User: The target is a bacterial LysM peptidoglycan-binding domain-containing protein.

Target sequence: MPGAENAGKPGYYTVKPGDTLIRIGLENGQSWKDIARWNNLENANLIEVGQVLRVVPPAAAAATAVAS

Starting antibody Fv, numbered sequentially along each chain: VH: QVQLVESGGGLVKPGGSLRLSCAASGFNFNDALMNWVRQAPGKGLEWVGRILSKGQGGTTDHAAPVKGRFAISRDDSENTLYLQMNSLKTEDTAVYYCTTEPQEEVGGEDDLVEVWGQGTMVTVSS VL: DIQMTQSPSSLSASVGDRVTITCRAGQSIKRFLNWYQQKPGKAPKLLIYAASILYSGVPSRFSGSGSGTDFTLTISSLQREDFATYYCQQFREYTSFGGGTKVEIK

In silico complex, binder last:
Amino acid sequence: MPGAENAGKPGYYTVKPGDTLIRIGLENGQSWKDIARWNNLENANLIEVGQVLRVVPPAAAAATAVAS
Amino acid sequence: QVQLVESGGGLVKPGGSLRLSCAASGFNFNDALMNWVRQAPGKGLEWVGRILSKGQGGTTDHAAPVKGRFAISRDDSENTLYLQMNSLKTEDTAVYYCTTEPQEEVGGEDDLVEVWGQGTMVTVSS
Amino acid sequence: DIQMTQSPSSLSASVGDRVTITCRAGQSIKRFLNWYQQKPGKAPKLLIYAASILYSGVPSRFSGSGSGTDFTLTISSLQREDFATYYCQQFREYTSFGGGTKVEIK
Repeated sequence: MPGAENAGKPGYYTVKPGDTLIRIGLENGQSWKDIARWNNLENANLIEVGQVLRVVPPAAAAATAVAS
Repeated sequence: QVQLVESGGGLVKPGGSLRLSCAASGFNFNDALMNWVRQAPGKGLEWVGRILSKGQGGTTDHAAPVKGRFAISRDDSENTLYLQMNSLKTEDTAVYYCTTEPQEEVGGEDDLVEVWGQGTMVTVSS
Repeated sequence: DIQMTQSPSSLSASVGDRVTITCRAGQSIKRFLNWYQQKPGKAPKLLIYAASILYSGVPSRFSGSGSGTDFTLTISSLQREDFATYYCQQFREYTSFGGGTKVEIK
């Protein structure tokens, strides 16, 4: 499954039955568009059960914001 | 045009059966989470049940008042959602709507699309 | 099954009035809350998605707020076409609707 190496890590979410990217965003307090961008998803409707998604801002983006 | 059209409503006696159809067009039905919602005359909206897309697991869930009596199915090759209603009761009398959960419109300018059909009337009466 | 309590059940108002409708969930639904408008003989129309996001084509006089258990729909200046019944809907655990609020001409 995509992202399986990150399963269980902080800031990652494993897609469950009935999830949509929109619902995952609402559950994790994030914009679904941001989640799509962080995971390079071209179509939000093509997530699969068991897929592991990053649901927090990337650490590199956070480090860049601090340096500014 | 994004559209849902319900059909199959009518008059049926208590204990009878009826099958409703919901024809979808203008969007990707195969990826859609579909709901049935009903409204008794002069009353509010009441959720009946849902069916997941095949990619989401394809399972169904039903509201307690209809569990065991109603069954939701879909035919992705025909872009059609179904509601099989068995052991009908007078309290099942309502307009039945099919609707989608919000989803991204493929090829459209809008970020989210949410669709309702016009409804089909089911009357359960002696 | 999450209970949704909507109030008031009905109200009378004049064109130009500010109208506020509330919805309370029996347990936290975060921002999994939609608002719908329904006119007699018609299917519901989505107004507000995810507590506060205005759906495409909906006039800006409609706004939504809240999270967790308490939610509000506000119409800042009521228009003739806004006389309708309004429903909240939670969609965090399956789905359920509030009992509706009928907005009538005073």

Model: All structures and binding effects here are computed, not measured.

User: The first candidate combines VH Leu33→Phe and Glu104→Asp. In CDR-H1, Leu33 grazes target Gly18; in CDR-H3, Glu104 packs against target Trp32 and hydrogen-bonds through its backbone to Asn45. Would the complex be more or less stable?

Model: More stable, as predicted, so this becomes the current lead. Phe33 covers target Gly18, Asp19 and Thr20. Asp104 keeps the Asn45 bond, hydrogen-bonds to Trp32 and touches Ala44. Broader loop coverage and the added bond may both help.

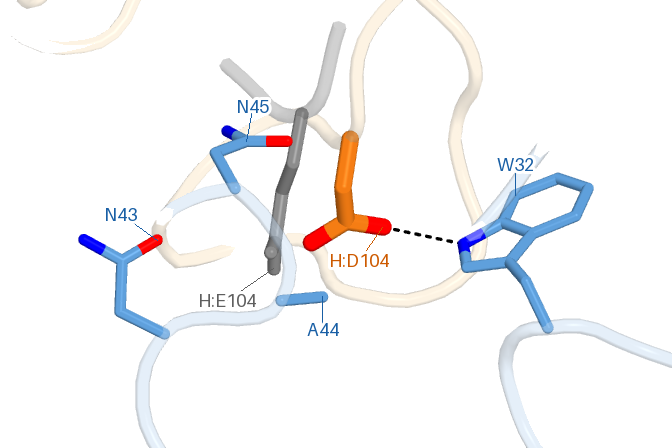
VH Glu104→Asp near target Trp32, Asn43, Ala44 and Asn45, with the old side chain gray, the new orange and the target blue. These views use one predicted model apiece and draw its polar contacts as dashes; the discussion ignores those that don't recur across predictions.

User: VL Phe32, in CDR-L1, rests on the target's helical Arg23, Leu26 and Glu27. Does Phe32→Ile enhance binding?

Model: Yes, predicted binding improves, and the change stays. Ile32 contacts only Leu26 and Glu27, while the VH Asp111 backbone gains a hydrogen bond to target Trp32. A smaller hydrophobic group may let the helix settle better.

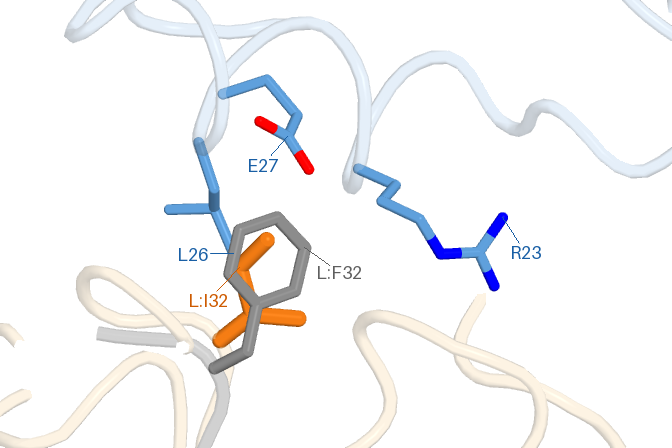
VL Phe32→Ile beside target Arg23, Leu26 and Glu27.

User: In CDR-H3, VH Pro102 and Glu105 only brush target Ile22 and Lys33, respectively. Is Pro102→Leu with Glu105→Leu an improvement over the current lead?

Model: Yes, a predicted improvement, and both carry forward. Neither leucine makes much contact, but VH Gln103 now packs against target Thr20, and VH Asp31 against Asn45. VH Asp104 loses its bonds to target Trp32 and Lys33. The benefit may be indirect, through loop shape.

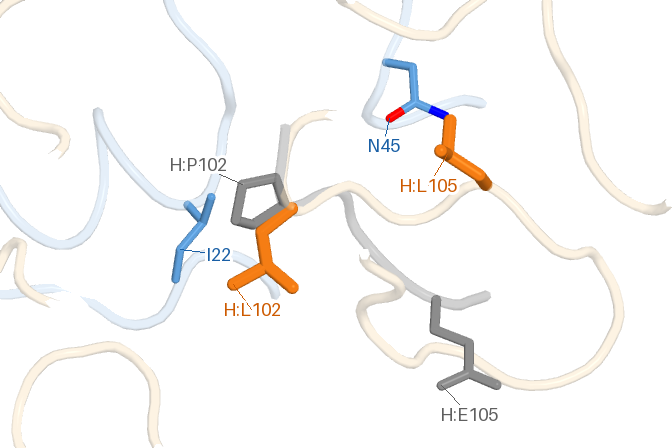
VH Pro102→Leu and Glu105→Leu with target Ile22 and Asn45.

User: VH Arg50, in CDR-H2, skims target Pro17 and Gly18, while VH Leu112, in CDR-H3, sits against Ile22 and Trp32. Evaluate Arg50→Tyr with Leu112→Trp: better, worse or equivalent?

Model: A far worse binder in the model. Tyr50 finds no steady contact, and Trp112 keeps only Ile22. VH Asp104 also leaves target Trp32. The bulky indole may fit poorly, but either change could be responsible.

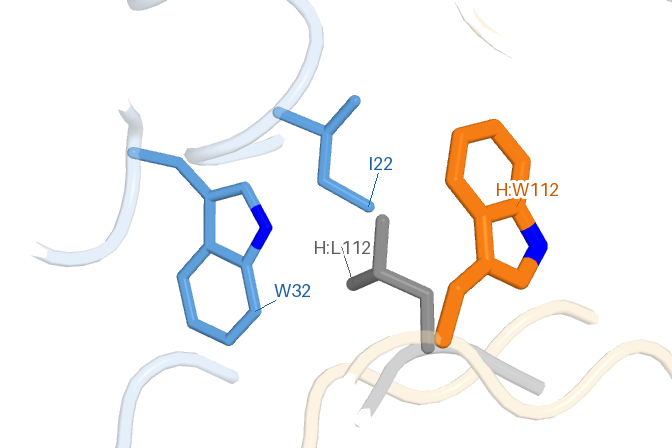
VH Leu112→Trp beside target Ile22 and Trp32.

User: VH Gly55, in CDR-H2, has no consistent target contact. Does Gly55→Tyr leave binding intact?

Model: Yes, and it improves predicted binding, so it joins the current lead. Tyr55 lies against target Leu46, and VH Asp31 gains a hydrogen bond to Asn45. The ring probably covers hydrophobic surface that glycine cannot reach.

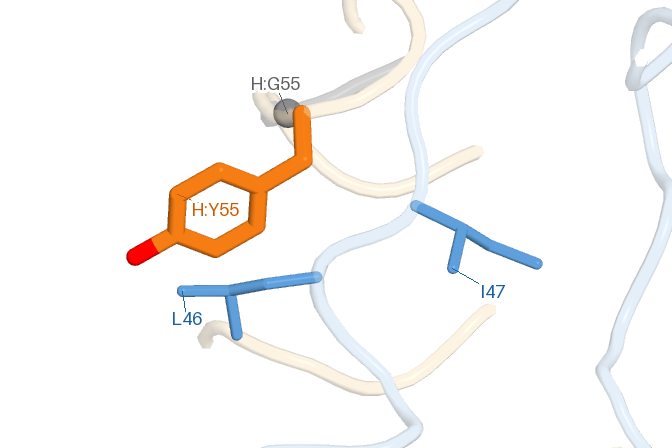
VH Gly55→Tyr near target Leu46 and Ile47.

User: VH Phe33 covers target Gly18 and Thr20, and VL Ile32 touches Leu26. Would VH Phe33→Glu with VL Ile32→Leu make the complex more or less stable?

Model: Much less stable, computationally. No reliable binding arrangement emerges, so the new contacts are unknown. Putting a charge where a ring packs could be costly, but the two effects cannot be separated.

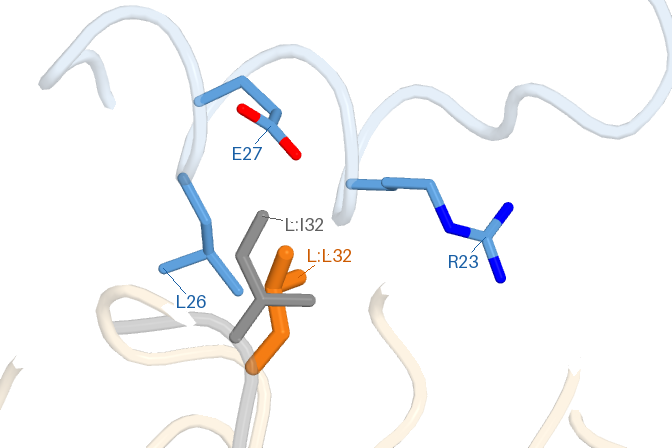
VL Ile32→Leu with target Arg23, Leu26 and Glu27.

User: VH Asp31, in CDR-H1, hydrogen-bonds to target Asn43 and Asn45. VL Phe91, in CDR-L3, meets Leu26 and bonds through its backbone to Arg23. Does VH Asp31→Lys with VL Phe91→Trp enhance binding?

Model: No, it reduces predicted binding. Trp91 keeps those contacts and adds packing with Ile22 and Arg23, but Lys31 rests on Leu46 without either asparagine bond. Losing those bonds may outweigh the extra packing, though neither change is tested alone.

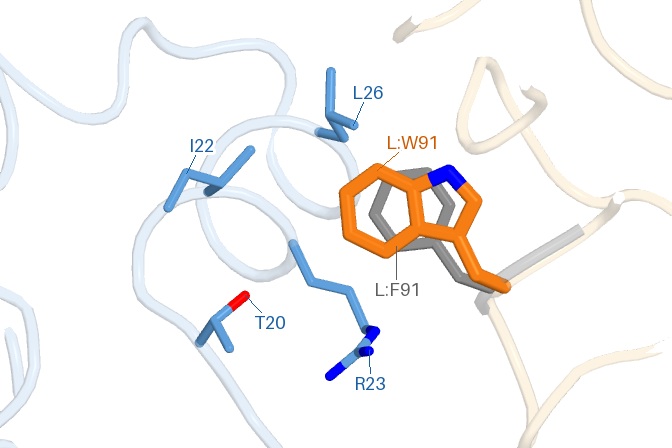
VL Phe91→Trp among target Thr20, Ile22, Arg23 and Leu26.

User: VH Asp110, in CDR-H3, lightly touches target Trp32 and Lys33. VL Arg92, in CDR-L3, forms a salt bridge with Glu27. Do VH Asp110→Thr and VL Arg92→Leu improve on the current lead?

Model: No, they are a large predicted step backward. Thr110 makes no lasting contact, and Leu92 offers only a backbone hydrogen bond to target Arg23. The Glu27 bridge disappears, as does one between VH Glu101 and Arg23. Lost charge pairing probably contributes.

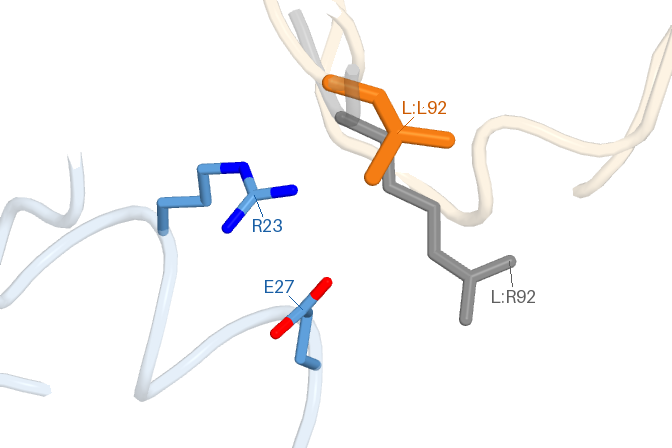
VL Arg92→Leu near target Arg23 and Glu27.

User: VH Leu102 just reaches target Thr20 and Ile22. Is Leu102→Ile better, worse or equivalent?

Model: Worse, by prediction. Ile102 merely grazes target Asn45, VH Asp31 loses its hold on that residue, and VH Glu101 loses its bridge to Arg23. Branching next to the backbone may shift CDR-H3.

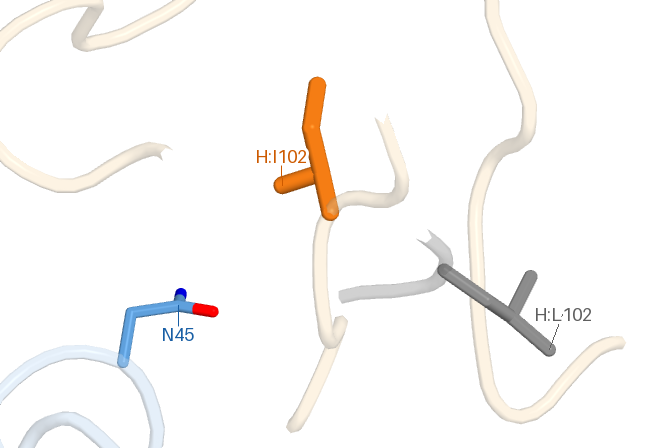
VH Leu102→Ile near target Asn45, with the old binder laid onto the new pose.

User: In CDR-H2, VH Gln56 hydrogen-bonds to the target backbone at Gly18, Asp19 and Ile47, and contacts Val49. VH Gln103 meets Thr20 and bonds to Asn45. Do Gln56→Asp and Gln103→Ala leave binding intact?

Model: No, they severely impair predicted binding. Asp56 only brushes Val49, and Ala103 hardly reaches Ile22 and Asn45. Neither has glutamine's reach or its hydrogen-donating amide, which probably explains the loss, though each one's share is unknown.

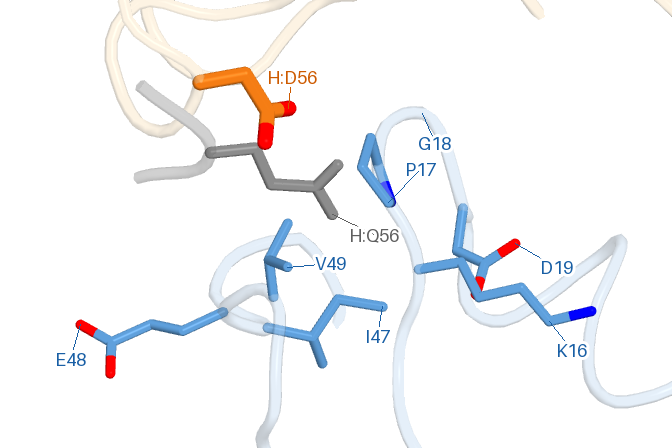
VH Gln56→Asp with target Lys16, Pro17, Gly18, Asp19, Ile47, Glu48 and Val49.

User: Would VH Phe33→Asn, replacing the ring on target Gly18 and Thr20, make the complex more or less stable?

Model: Less stable in the model. Asn33 only skims Gly18, Asp19 and Thr20. This single change suggests that the loop favors a broad nonpolar face over a small polar group.

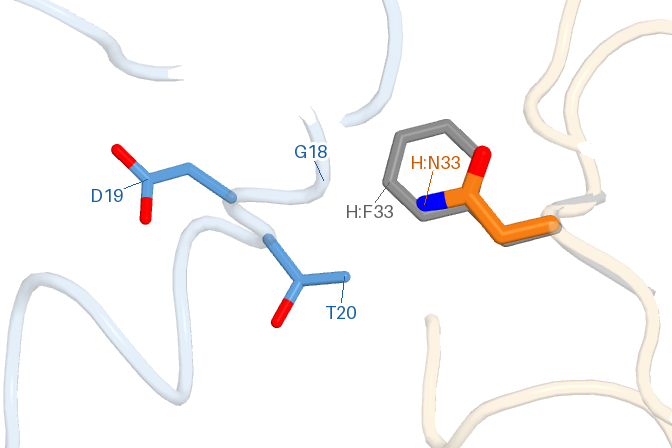
VH Phe33→Asn beside target Gly18, Asp19 and Thr20.

User: Does VL Arg92→Ile, at the salt bridge with target Glu27, enhance binding?

Model: No, computed binding weakens. Ile92 makes a backbone bond to target Arg23 but cannot pair with Glu27. The bridges from VL Lys30 to Glu27 and VH Glu101 to Arg23 also vanish, so Arg92 appears to support a wider charge network.

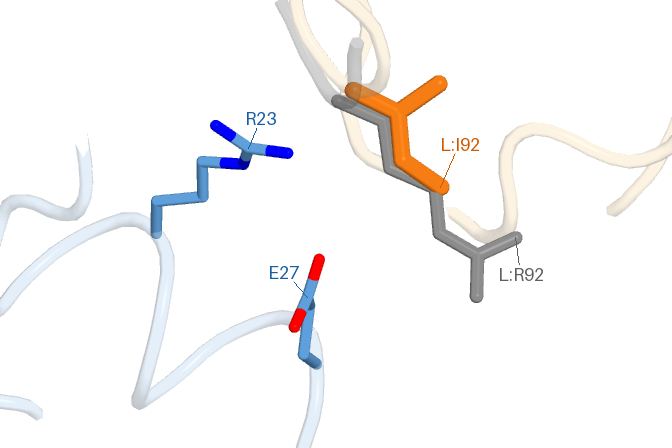
VL Arg92→Ile near target Arg23 and Glu27.

User: VL Arg31, in CDR-L1, makes glancing contact with target Leu26. Is Arg31→Ile an improvement?

Model: No, it is predicted to be on par, so the current lead stands. Ile31 does pack against Leu26, but that contact apparently adds little.

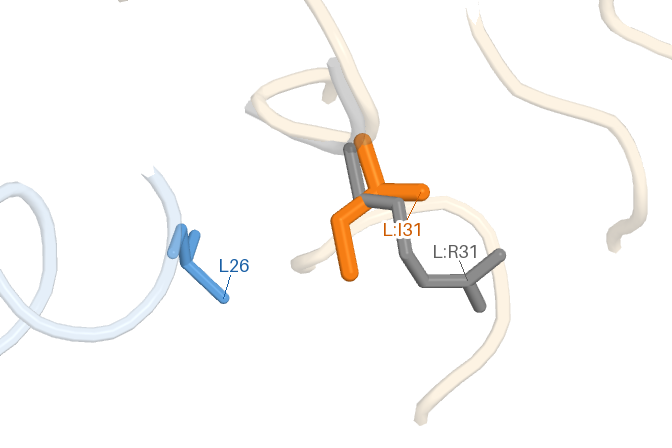
VL Arg31→Ile beside target Leu26.

User: VH Phe33 lies on target Gly18 and Thr20, and VH Arg50 grazes Pro17 and Gly18. How does Phe33→Leu with Arg50→Asn compare?

Model: It is predicted to bind far worse. Leu33 retains only Gly18, Asn50 has no steady partner, and the bridge from VH Glu101 to target Arg23 breaks. Reduced loop coverage may contribute, alongside removal of the arginine.

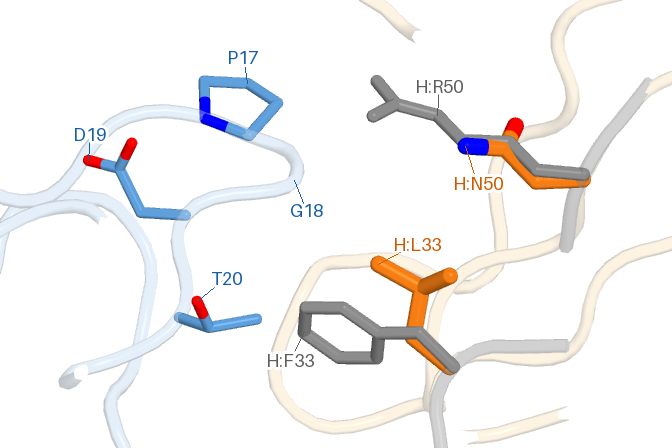
VH Phe33→Leu and Arg50→Asn with target Pro17, Gly18, Asp19 and Thr20.

User: Does VH Arg50→Ser alone, at that light contact with target Pro17 and Gly18, leave binding intact?

Model: No, predicted binding falls sharply. Ser50 makes no stable contact, VH Phe33 slips off target Gly18, and VH Asp31 loses Asn45. Arginine's sparse target contacts do not explain so large an effect; it may hold neighboring binder loops in place.

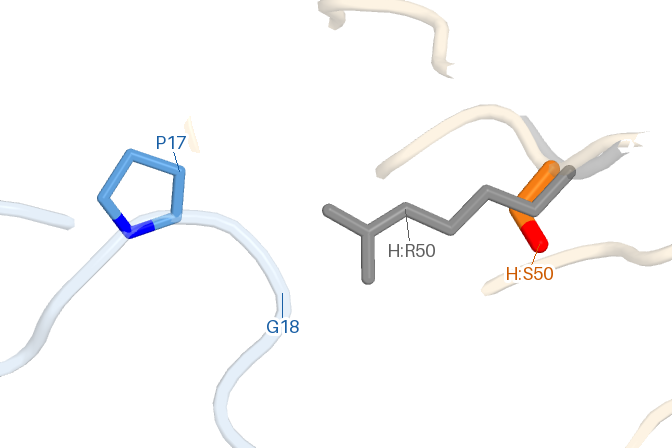
VH Arg50→Ser near target Pro17 and Gly18.

User: Which design is best overall, and what does this target want?

Model: The best carries VH Leu33→Phe, Gly55→Tyr, Pro102→Leu, Glu104→Asp and Glu105→Leu, plus VL Phe32→Ile. It has a confidently modelled interface and is predicted to bind far better than the start.

Final sequence: VH: QVQLVESGGGLVKPGGSLRLSCAASGFNFNDAFMNWVRQAPGKGLEWVGRILSKYQGGTTDHAAPVKGRFAISRDDSENTLYLQMNSLKTEDTAVYYCTTELQDLVGGEDDLVEVWGQGTMVTVSS VL: DIQMTQSPSSLSASVGDRVTITCRAGQSIKRILNWYQQKPGKAPKLLIYAASILYSGVPSRFSGSGSGTDFTLTISSLQREDFATYYCQQFREYTSFGGGTKVEIK

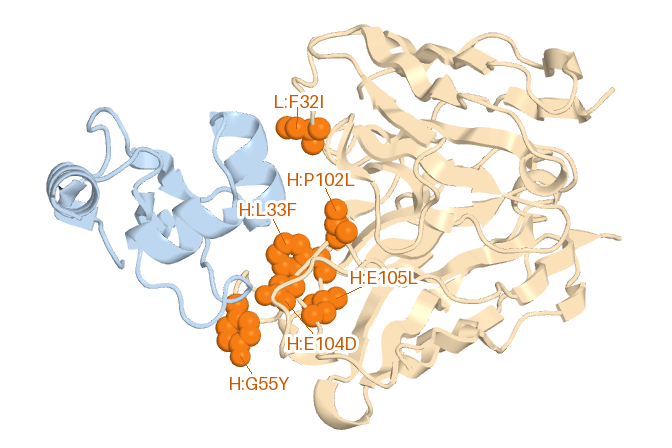
The whole final complex, with the target pale blue, the binder pale orange and side chains that differ from the start as orange spheres.

Along the target's loops, the predictions favor aromatic rings at VH 33, over Gly18 and Thr20, and at VH 55, against Leu46. The favored design also has polar partners there: VH Gln56 for the target backbone, and VH Asp31 and Gln103 for Asn45, although these three are only changed in pairs with other positions.

On the target's helices, the predictions favor compact hydrophobic packing and complementary charges. VL Ile32 joins VL Phe91 at Leu26, and VH Leu112 meets Ile22 and Trp32. VL Lys30 and Arg92 pair with Glu27, and VH Glu101 with Arg23.

They argue against a small polar residue at VH 33, a hydrophobic one at VL 92, isoleucine in place of VH Leu102, and replacing VH Arg50, however little it touches the target.